# Mutating a nanobody against an Acinetobacter WYL domain-containing protein

The target is a WYL domain-containing protein from Acinetobacter.

Target sequence: MNLRIGLVRKKKEIVLSVQHQAAEHFEQRQLFSEQKIMKKNDDGSLIISSRIAHQDQIKSLIRFWIPHVKVISPIELQQSVESDLKSYLEI

Starting nanobody, numbered sequentially along its chain: QVQLQESGGGLVQAGGSLRLSCAASGRTDDLVNIGWFRQAPGKEREFVTAIVIVSGSPNYADSVKGRFTISRDNAKNTAYLQMNSLKPEDTAVYYCAGRPPNLLGSWERNGYWGQGTQVTVSS

Computed backbone of the complex, before any changes:
């Protein structure tokens, strides 16, 4: 309630694609905060959502699952991950 | 495999409104999100908004928040962009874009793109 003192973390929805190679892990356990499986595609991939307050924590988790997890939304997160990967490859 | 066609562009006075449409055809079950970018003369193409198809979750550039609203009609495979309180700075070619699940890299390299529709906002 008091926005002046406390850390008021507005959680943001992110949407991710999980390729079939990793899909079982996400079906068996909640790996992302407030994870919901929104769709299972014919190729075995998933579209999932998560709600999270800290973007740095979400990026660490996304990096763990590269190349099998990709960001659908928001665009700022997708671009941030892309930029880190380009930096890593020096391109 | 997916064709995107924009419509609804035109000339409008500052403060006015326009509604753009993006009709998707072909393998439309292949899209995970759909949205708009815009390009003003002499500028780089910039993100405007997109919507996640399965959830309807929208994402807006800061410059258009509160003025533009993205929506879609599931039955028609069509996304809409309602543009209110238009400013001369909104003048651009507006491109519909969509991303398939197997090409979720950068939008520029891995998306489907329409041919664009001109929006001109006069003072």
């Amino acid at each position: 309630m008091n926005l002046r003192i406390g850390l008021v973390r507005k959680k943001k929805e992110i949407v991710l694609s999980v390729q079939h190679q990793a899909a079982e892990h996400f079906e068996q356990r909640q790996l992302f905060s407030e994870q919901k499986i929104m769709k299972k595609n014919d190729d075995g991939s998933l579209i999932i959502s998560s709600r999270i307050a800290h973007q740095d924590q979400i990026k660490s988790l996304i990096r763990f699952w590269i190349p099998h997890v990709k960001v659908i939304s928001p665009i700022e997160l997708q671009q941030s991950v892309e930029s880190d990967l380009k930096s890593y490859l020096e391109i | 495999q997916v064709q995107l066609q924009e419509s609804g562009g035109g000339l409008v006075q500052a403060g006015g409104s326009l509604r753009l449409s993006c009709a998707a055809s072909g393998r439309t079950d292949d899209l995970v999100n759909i949205g708009w970018f815009r390009q003003a003369p002499g500028k780089e193409r910039e993100f405007v908004t997109a919507i996640v198809i399965v959830s309807g979750s929208p994402n807006y550039a800061d410059s258009v928040k509160g003025r533009f609203t993205i929506s879609r009609d599931n039955a028609k495979n069509t996304a809409y962009l309602q543009m209110n309180s238009l400013k001369p700075e909104d003048t651009a070619v507006y491109y519909c874009a969509g991303r398939p699940p197997n090409l979720l890299g950068s939008w520029e390299r891995n998306g489907y793109w329409g041919q664009g529709t001109q929006v001109t906002v006069s003072s």

Every structure and change in binding described here is computed rather than measured.

## V52T

The first step mutates Val52 in the binder's CDR2, which rests against target Val15. Judged against the starting design, the first incumbent, the variant's predicted hold is far looser. No reliable pose emerges, but threonine is close to valine in shape, so its hydroxyl probably suits this nonpolar contact poorly.

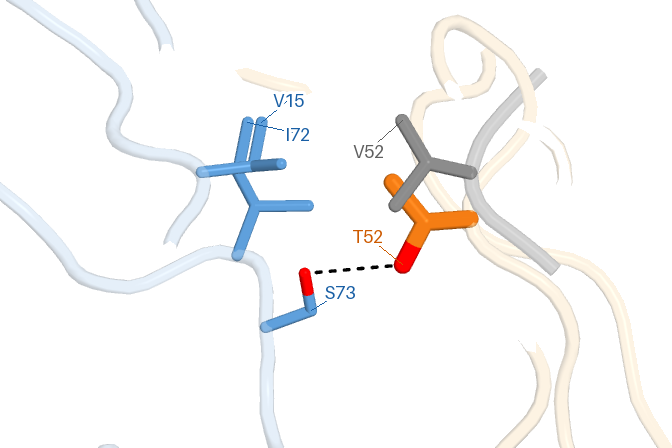
V52T near target Val15, Ile72 and Ser73, with the old side chain gray, the new one orange and target residues blue. Only one of the repeated predictions is pictured each time, with dashes for its possible hydrogen bonds; only those that persist from model to model count as bonds in the text.

## V54L

Binder Val54, also in CDR2, lies against target Met38, Lys39 and Ile47. For V54L, predicted affinity declines. Leucine keeps the first two contacts but loses Ile47, suggesting that shape matters here as well as hydrophobicity.

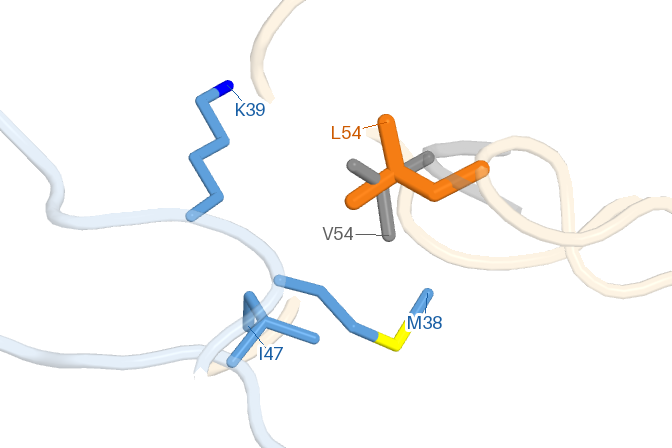
V54L with target Met38, Lys39 and Ile47.

## N59D

Asn59 in CDR2 touches target Pro74 and hydrogen-bonds to the backbone of Ile75. With N59D, recognition is expected to improve, and the variant becomes the incumbent. Aspartate keeps both interactions but sits near the like charge of target Glu76, while binder Trp107 loses contact with target Ile75. These contacts do not explain the gain.

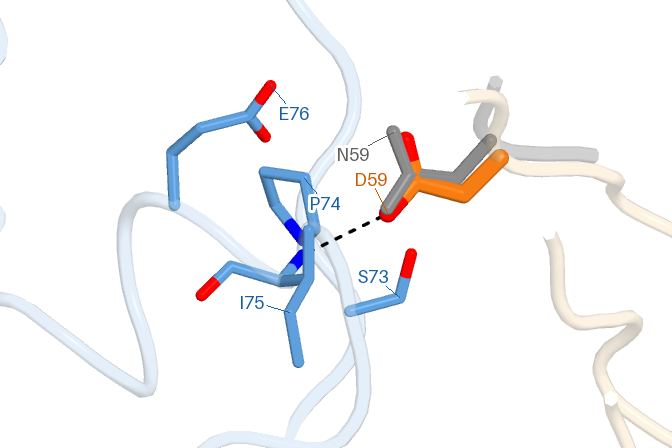
N59D with target Ser73, Pro74, Ile75 and Glu76.

## P101F

Pro101 in the binder's CDR3 makes no lasting contact with the target. The modelled hold of P101F is firmer than the incumbent's, so the mutation joins N59D. The new ring lies against target Asn41 and Asp43, and binder Arg99 and Trp107 gain hydrogen bonds to target Gln78. The larger side chain probably covers surface that proline cannot reach.

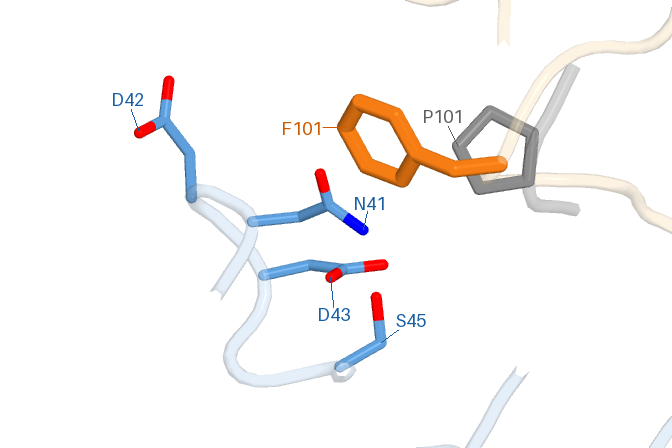
P101F with target Asn41, Asp42, Asp43 and Ser45.

## N33M

Asn33 in CDR1 touches target Ile72 and hydrogen-bonds to its backbone. For N33M, computed affinity declines steeply. Methionine contacts target Ile72 and Ser73 but forms no such bond. A likely reason is that this strand's backbone loses a polar partner, which extra packing does not replace.

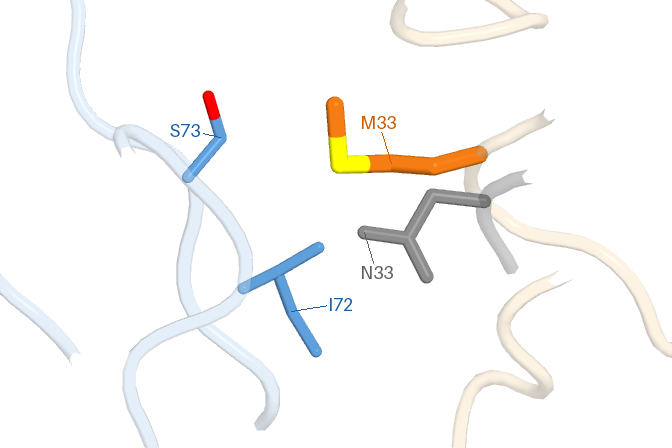
N33M with target Ile72 and Ser73.

## S55T+S57A+L104I

In CDR2, Ser55 touches target Met38 and Ser57 hydrogen-bonds to target Glu13. In CDR3, Leu104 meets target Ile72 and bonds through its backbone to target Lys70. With all three mutated, recognition is predicted to deteriorate.

Thr55 keeps its contact and Ile104 adds packing against target Ser17 and Lys70, but Ala57 only grazes Glu13. Losing the hydroxyl that serves this carboxylate may be the cost, although binder Asn33 and Arg99 also lose hydrogen bonds.

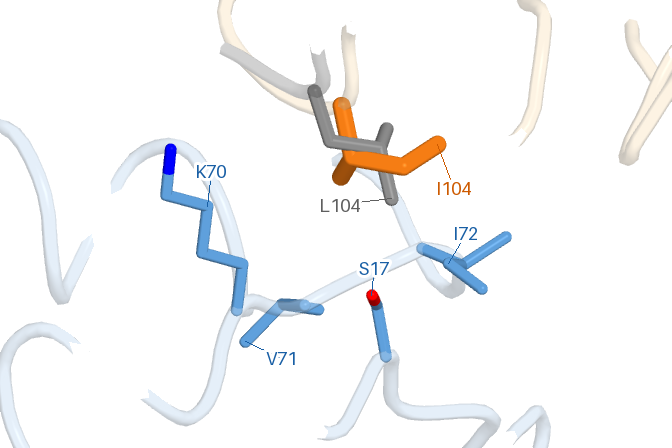
L104I with target Ser17, Lys70, Val71 and Ile72.

## G105H

Gly105 in CDR3 brushes target Gln78 and Glu82. Against the incumbent, G105H has a looser predicted hold. Histidine makes only marginal contact with these residues and target Lys70, while binder Trp107 loses its hydrogen bond to Gln78. The added bulk may disturb the loop without finding a partner.

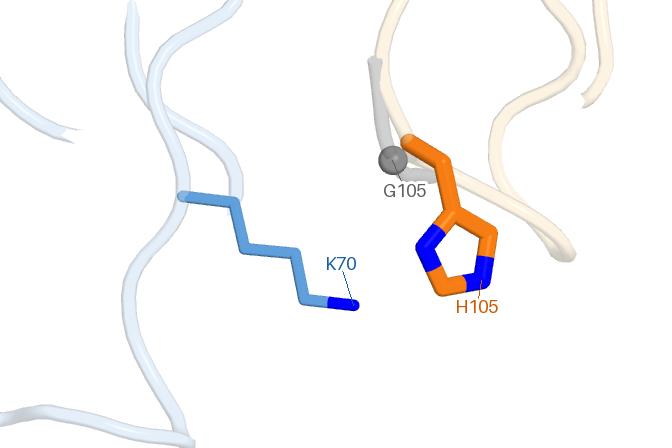
G105H with target Lys70.

## D29S+V32I+W107S

In CDR1, Asp29 grazes target Lys39 and Val32 rests on target Ile47 and Ile72, while Trp107 in CDR3 hydrogen-bonds to target Gln78. For the triple variant, modelled affinity falls sharply.

Ser29 and Ile32 keep their predecessors' contacts, but Ser107 has no stable partner and binder Asn33 disengages from Ile72. Removing the large indole is a plausible cause, though no mutation is isolated.

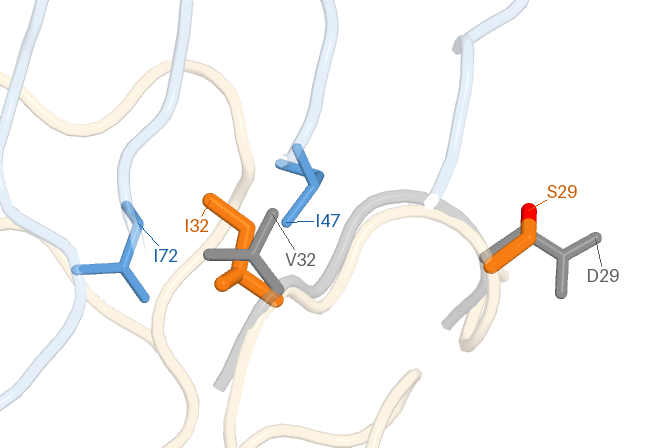
V32I and D29S with target Ile47 and Ile72.

## D59N+F101V+N102L

Binder Asp59 engages target Pro74 and the Ile75 backbone. In CDR3, Phe101 covers target Asn41 and Asp43, and neighboring Asn102 skims the latter. Should all three change, recognition is expected to deteriorate.

Asn59 retains its contacts, Val101 reaches only Asn41, and Leu102 settles against Asp43. The step removes both earlier favorable mutations, and the leucine apparently cannot compensate.

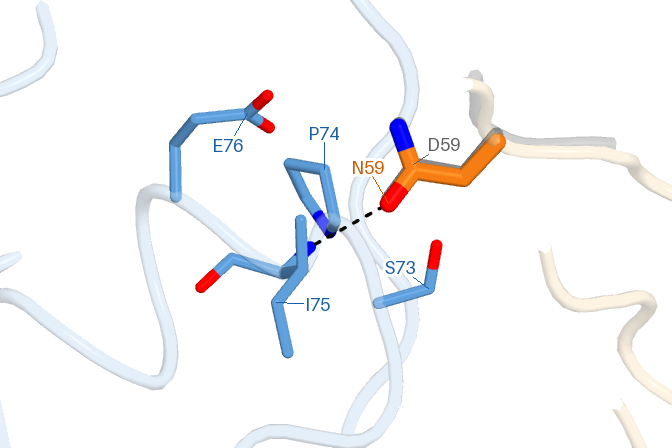
D59N with target Ser73, Pro74, Ile75 and Glu76.

## D59S

This step shortens binder Asp59, the partner of target Pro74 and the Ile75 backbone, to serine. The computed hold is far looser than the incumbent's. Serine preserves both interactions, yet binder Arg99 and Trp107 lose hydrogen bonds to target Val71 and Gln78, respectively. The short side chain may alter how the nanobody sits.

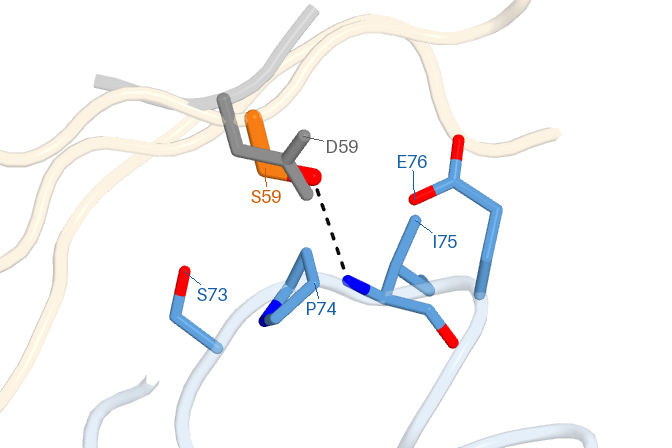
D59S with target Ser73, Pro74, Ile75 and Glu76.

## D59Q

The same aspartate, beside target Pro74 and Ile75, now lengthens to glutamine. Predicted affinity holds about steady, and the incumbent keeps Asp59. Glutamine retains both contacts and adds a hydrogen bond to target Glu76, perhaps offset by binder Arg99 losing its bond to target Gln78. A negative charge therefore seems unnecessary here.

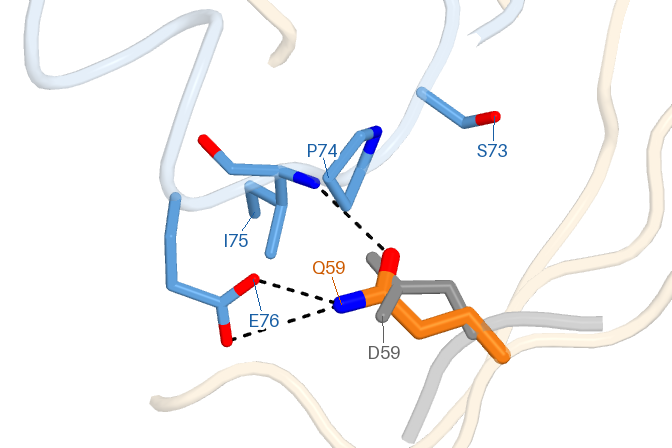
D59Q with target Ser73, Pro74, Ile75 and Glu76.

## S55T+L104I+N110F

Binder Ser55 touches target Met38, binder Leu104 engages target Lys70 and Ile72, and Asn110 in CDR3 has no regular partner. With these three mutations, recognition is predicted to improve, and all pass into the incumbent.

Thr55 adds contact with target Val15, and Ile104 adds packing against Lys70, while Phe110 finds no stable contact. Binder Arg27 gains a salt bridge to target Asp42, although binder Asn33 loses its bond to Ile72. The branched side chains may fit the strands more snugly. However, the same pair fares worse with S57A, so keeping Ser57, adding Phe110, or both must account for the difference.

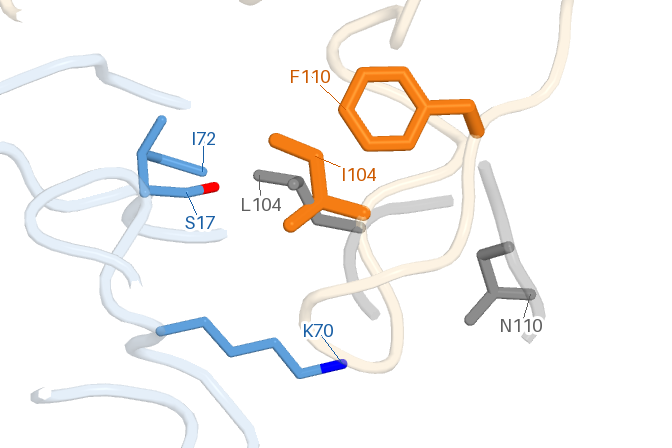
L104I and N110F with target Ser17, Lys70 and Ile72.

## V32D+N33H+F101N

Binder Val32 rests on target Ile47 and Ile72, binder Asn33 now only brushes Ile72, and binder Phe101 covers target Asn41 and Asp43. Judged against the new incumbent, the triple variant's modelled hold is far looser.

His33 lies against Ile72, but Asp32 and Asn101 scarcely reach the target. Placing a charge by two isoleucines and removing the aromatic ring could each contribute.

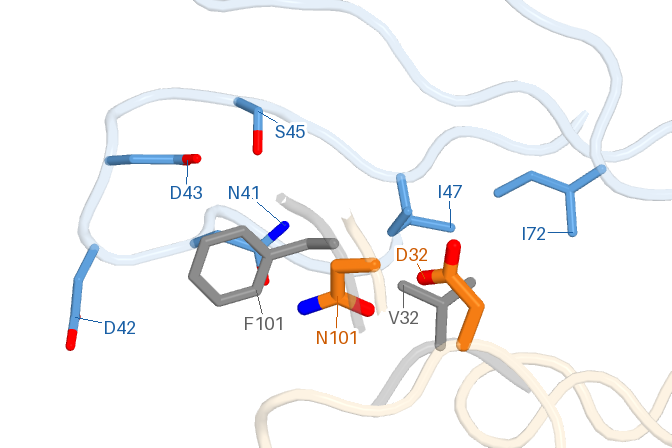
F101N and V32D with target Asn41, Asp43, Ile47 and Ile72.

## F101G

This mutation removes the side chain of binder Phe101 from target Asn41 and Asp43. Predicted affinity declines greatly. Glycine makes no lasting contact, and the salt bridge from binder Arg27 to target Asp42 disappears. This single change supports the ring's importance, though glycine's flexibility may also unsettle CDR3.

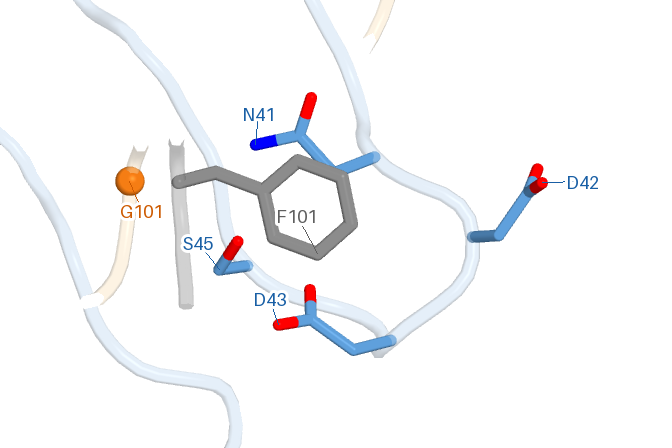
F101G with target Asn41, Asp42, Asp43 and Ser45.

## L31F

Leu31 in CDR1 makes glancing contact with target Lys39. Should it become phenylalanine, recognition is expected to deteriorate. The ring finds no stable partner, and binder Thr55 loses contact with target Val15. The cost may be indirect, arising from how the loops accommodate the ring.

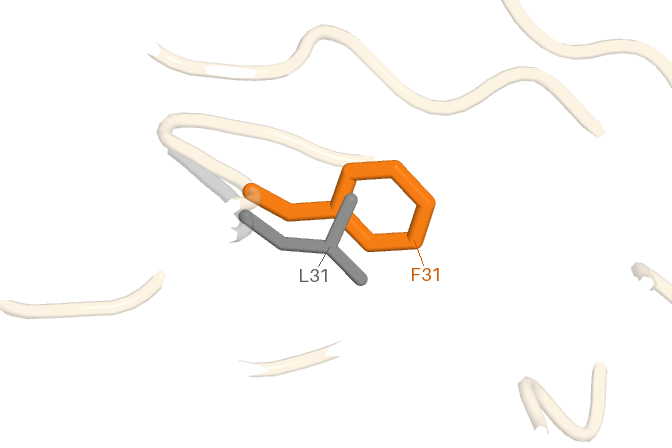
L31F, with no target residue near enough to be drawn.

## V54D

In the incumbent, binder Val54 rests against target Met38. With aspartate there, the computed hold is far looser. Asp54 forms a salt bridge with target Lys39 but leaves Met38, the pose shifts, and binder Arg27 loses its salt bridge. The new ion pair apparently cannot replace valine's compact, nonpolar fit.

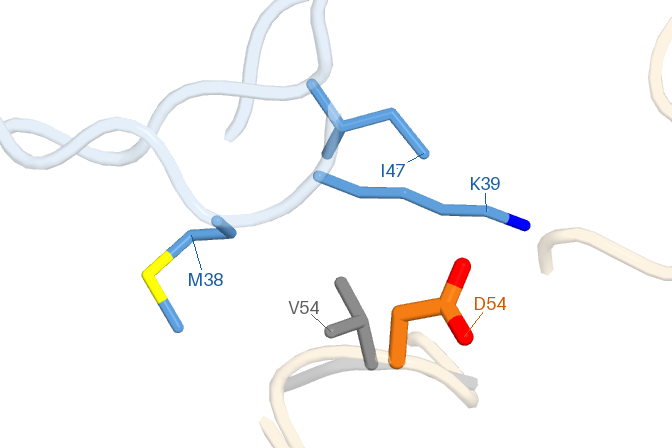
V54D with target Met38, Lys39 and Ile47.

## D29M

Asp29 in CDR1 hydrogen-bonds through its backbone to target Lys39. For D29M, modelled affinity declines. That bond survives, while binder Trp107 loses packing against target Glu82. Aspartate may offer a longer-range attraction to the lysine, but the local contacts give no clear explanation.

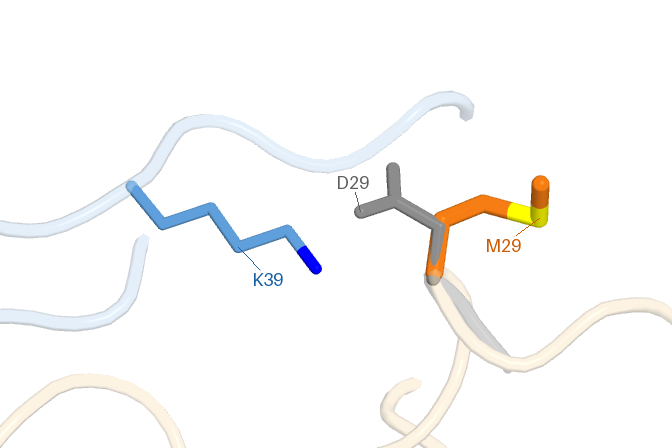
D29M with target Lys39.

## D29L+S57T+N102S

Binder Asp29 and Ser57 hydrogen-bond to target Lys39 and Glu13, respectively, and binder Asn102 skims target Asp43. With all three replaced, recognition is predicted to deteriorate.

Thr57 keeps its bond and Ser102 remains marginal, but Leu29 loses the backbone bond and nearby Arg27 its salt bridge. This points tentatively to a disturbance of CDR1.

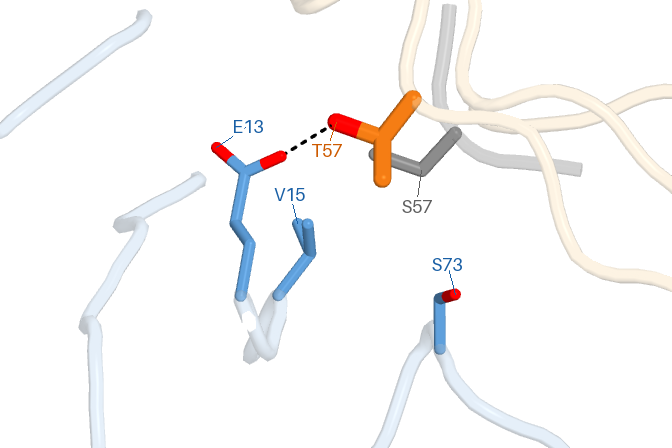
S57T with target Glu13, Val15 and Ser73.

## D59N+R99Q+F101V

Binder Asp59 now engages target Ser73, Pro74 and Ile75, close to Glu76. In CDR3, Arg99 grazes target Ile72 and Phe101 covers target Asn41 and Asp43. Against the incumbent, the triple variant's predicted hold is far looser.

Asn59 keeps the bonds and packing without the like charge, but Gln99 has no stable contact and Val101 only brushes the target. Loss of the ring probably contributes, though the three effects cannot be separated.

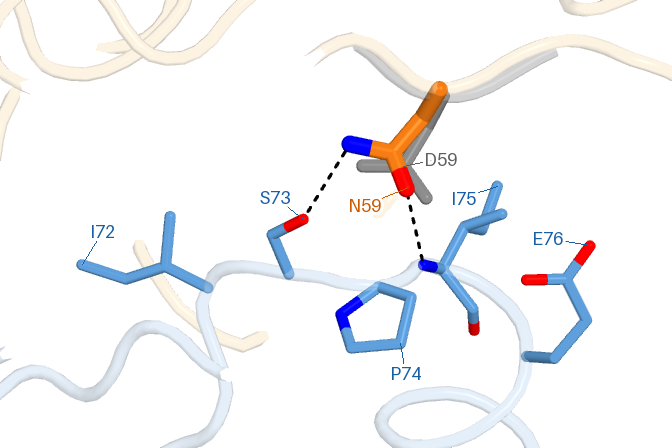
D59N with target Ile72, Ser73, Pro74, Ile75 and Glu76.

## S55T+N59D+P101F+L104I+N110F

The best design overall carries these five mutations. It is predicted to bind far better than the starting nanobody, and its interface is modelled with confidence.

Final sequence: QVQLQESGGGLVQAGGSLRLSCAASGRTDDLVNIGWFRQAPGKEREFVTAIVIVTGSPDYADSVKGRFTISRDNAKNTAYLQMNSLKPEDTAVYYCAGRPFNLIGSWERFGYWGQGTQVTVSS

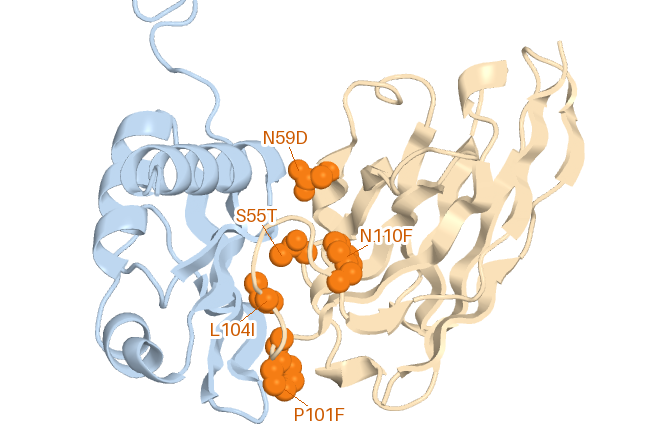
The final complex, with the target pale blue, the binder pale orange and the mutated side chains as orange spheres.

The predictions favor compact nonpolar side chains against the target's strands: binder Val32 on Ile47 and Ile72, binder Val52 on Val15, and binder Val54 on Met38. Binder Thr55 and Ile104 extend this packing, although their individual benefit is unresolved. Aromatic rings are favored where they reach a surface, with binder Phe101 over target Asn41 and Asp43, and binder Phe47 and Trp107 against the target helix beginning at Ile75.

Among polar positions, the predictions favor aspartate or glutamine at binder position 59, bonding to the backbone of target Ile75. More tentatively, they support keeping a hydroxyl at 57 for target Glu13, Asp29 by target Lys39, Arg27 by target Asp42, and Asn33 near target Ile72. They disfavor a polar group at 52, leucine or aspartate at 54, serine at 59, a small residue at 101, and rings at 31 or 105 that find little to touch.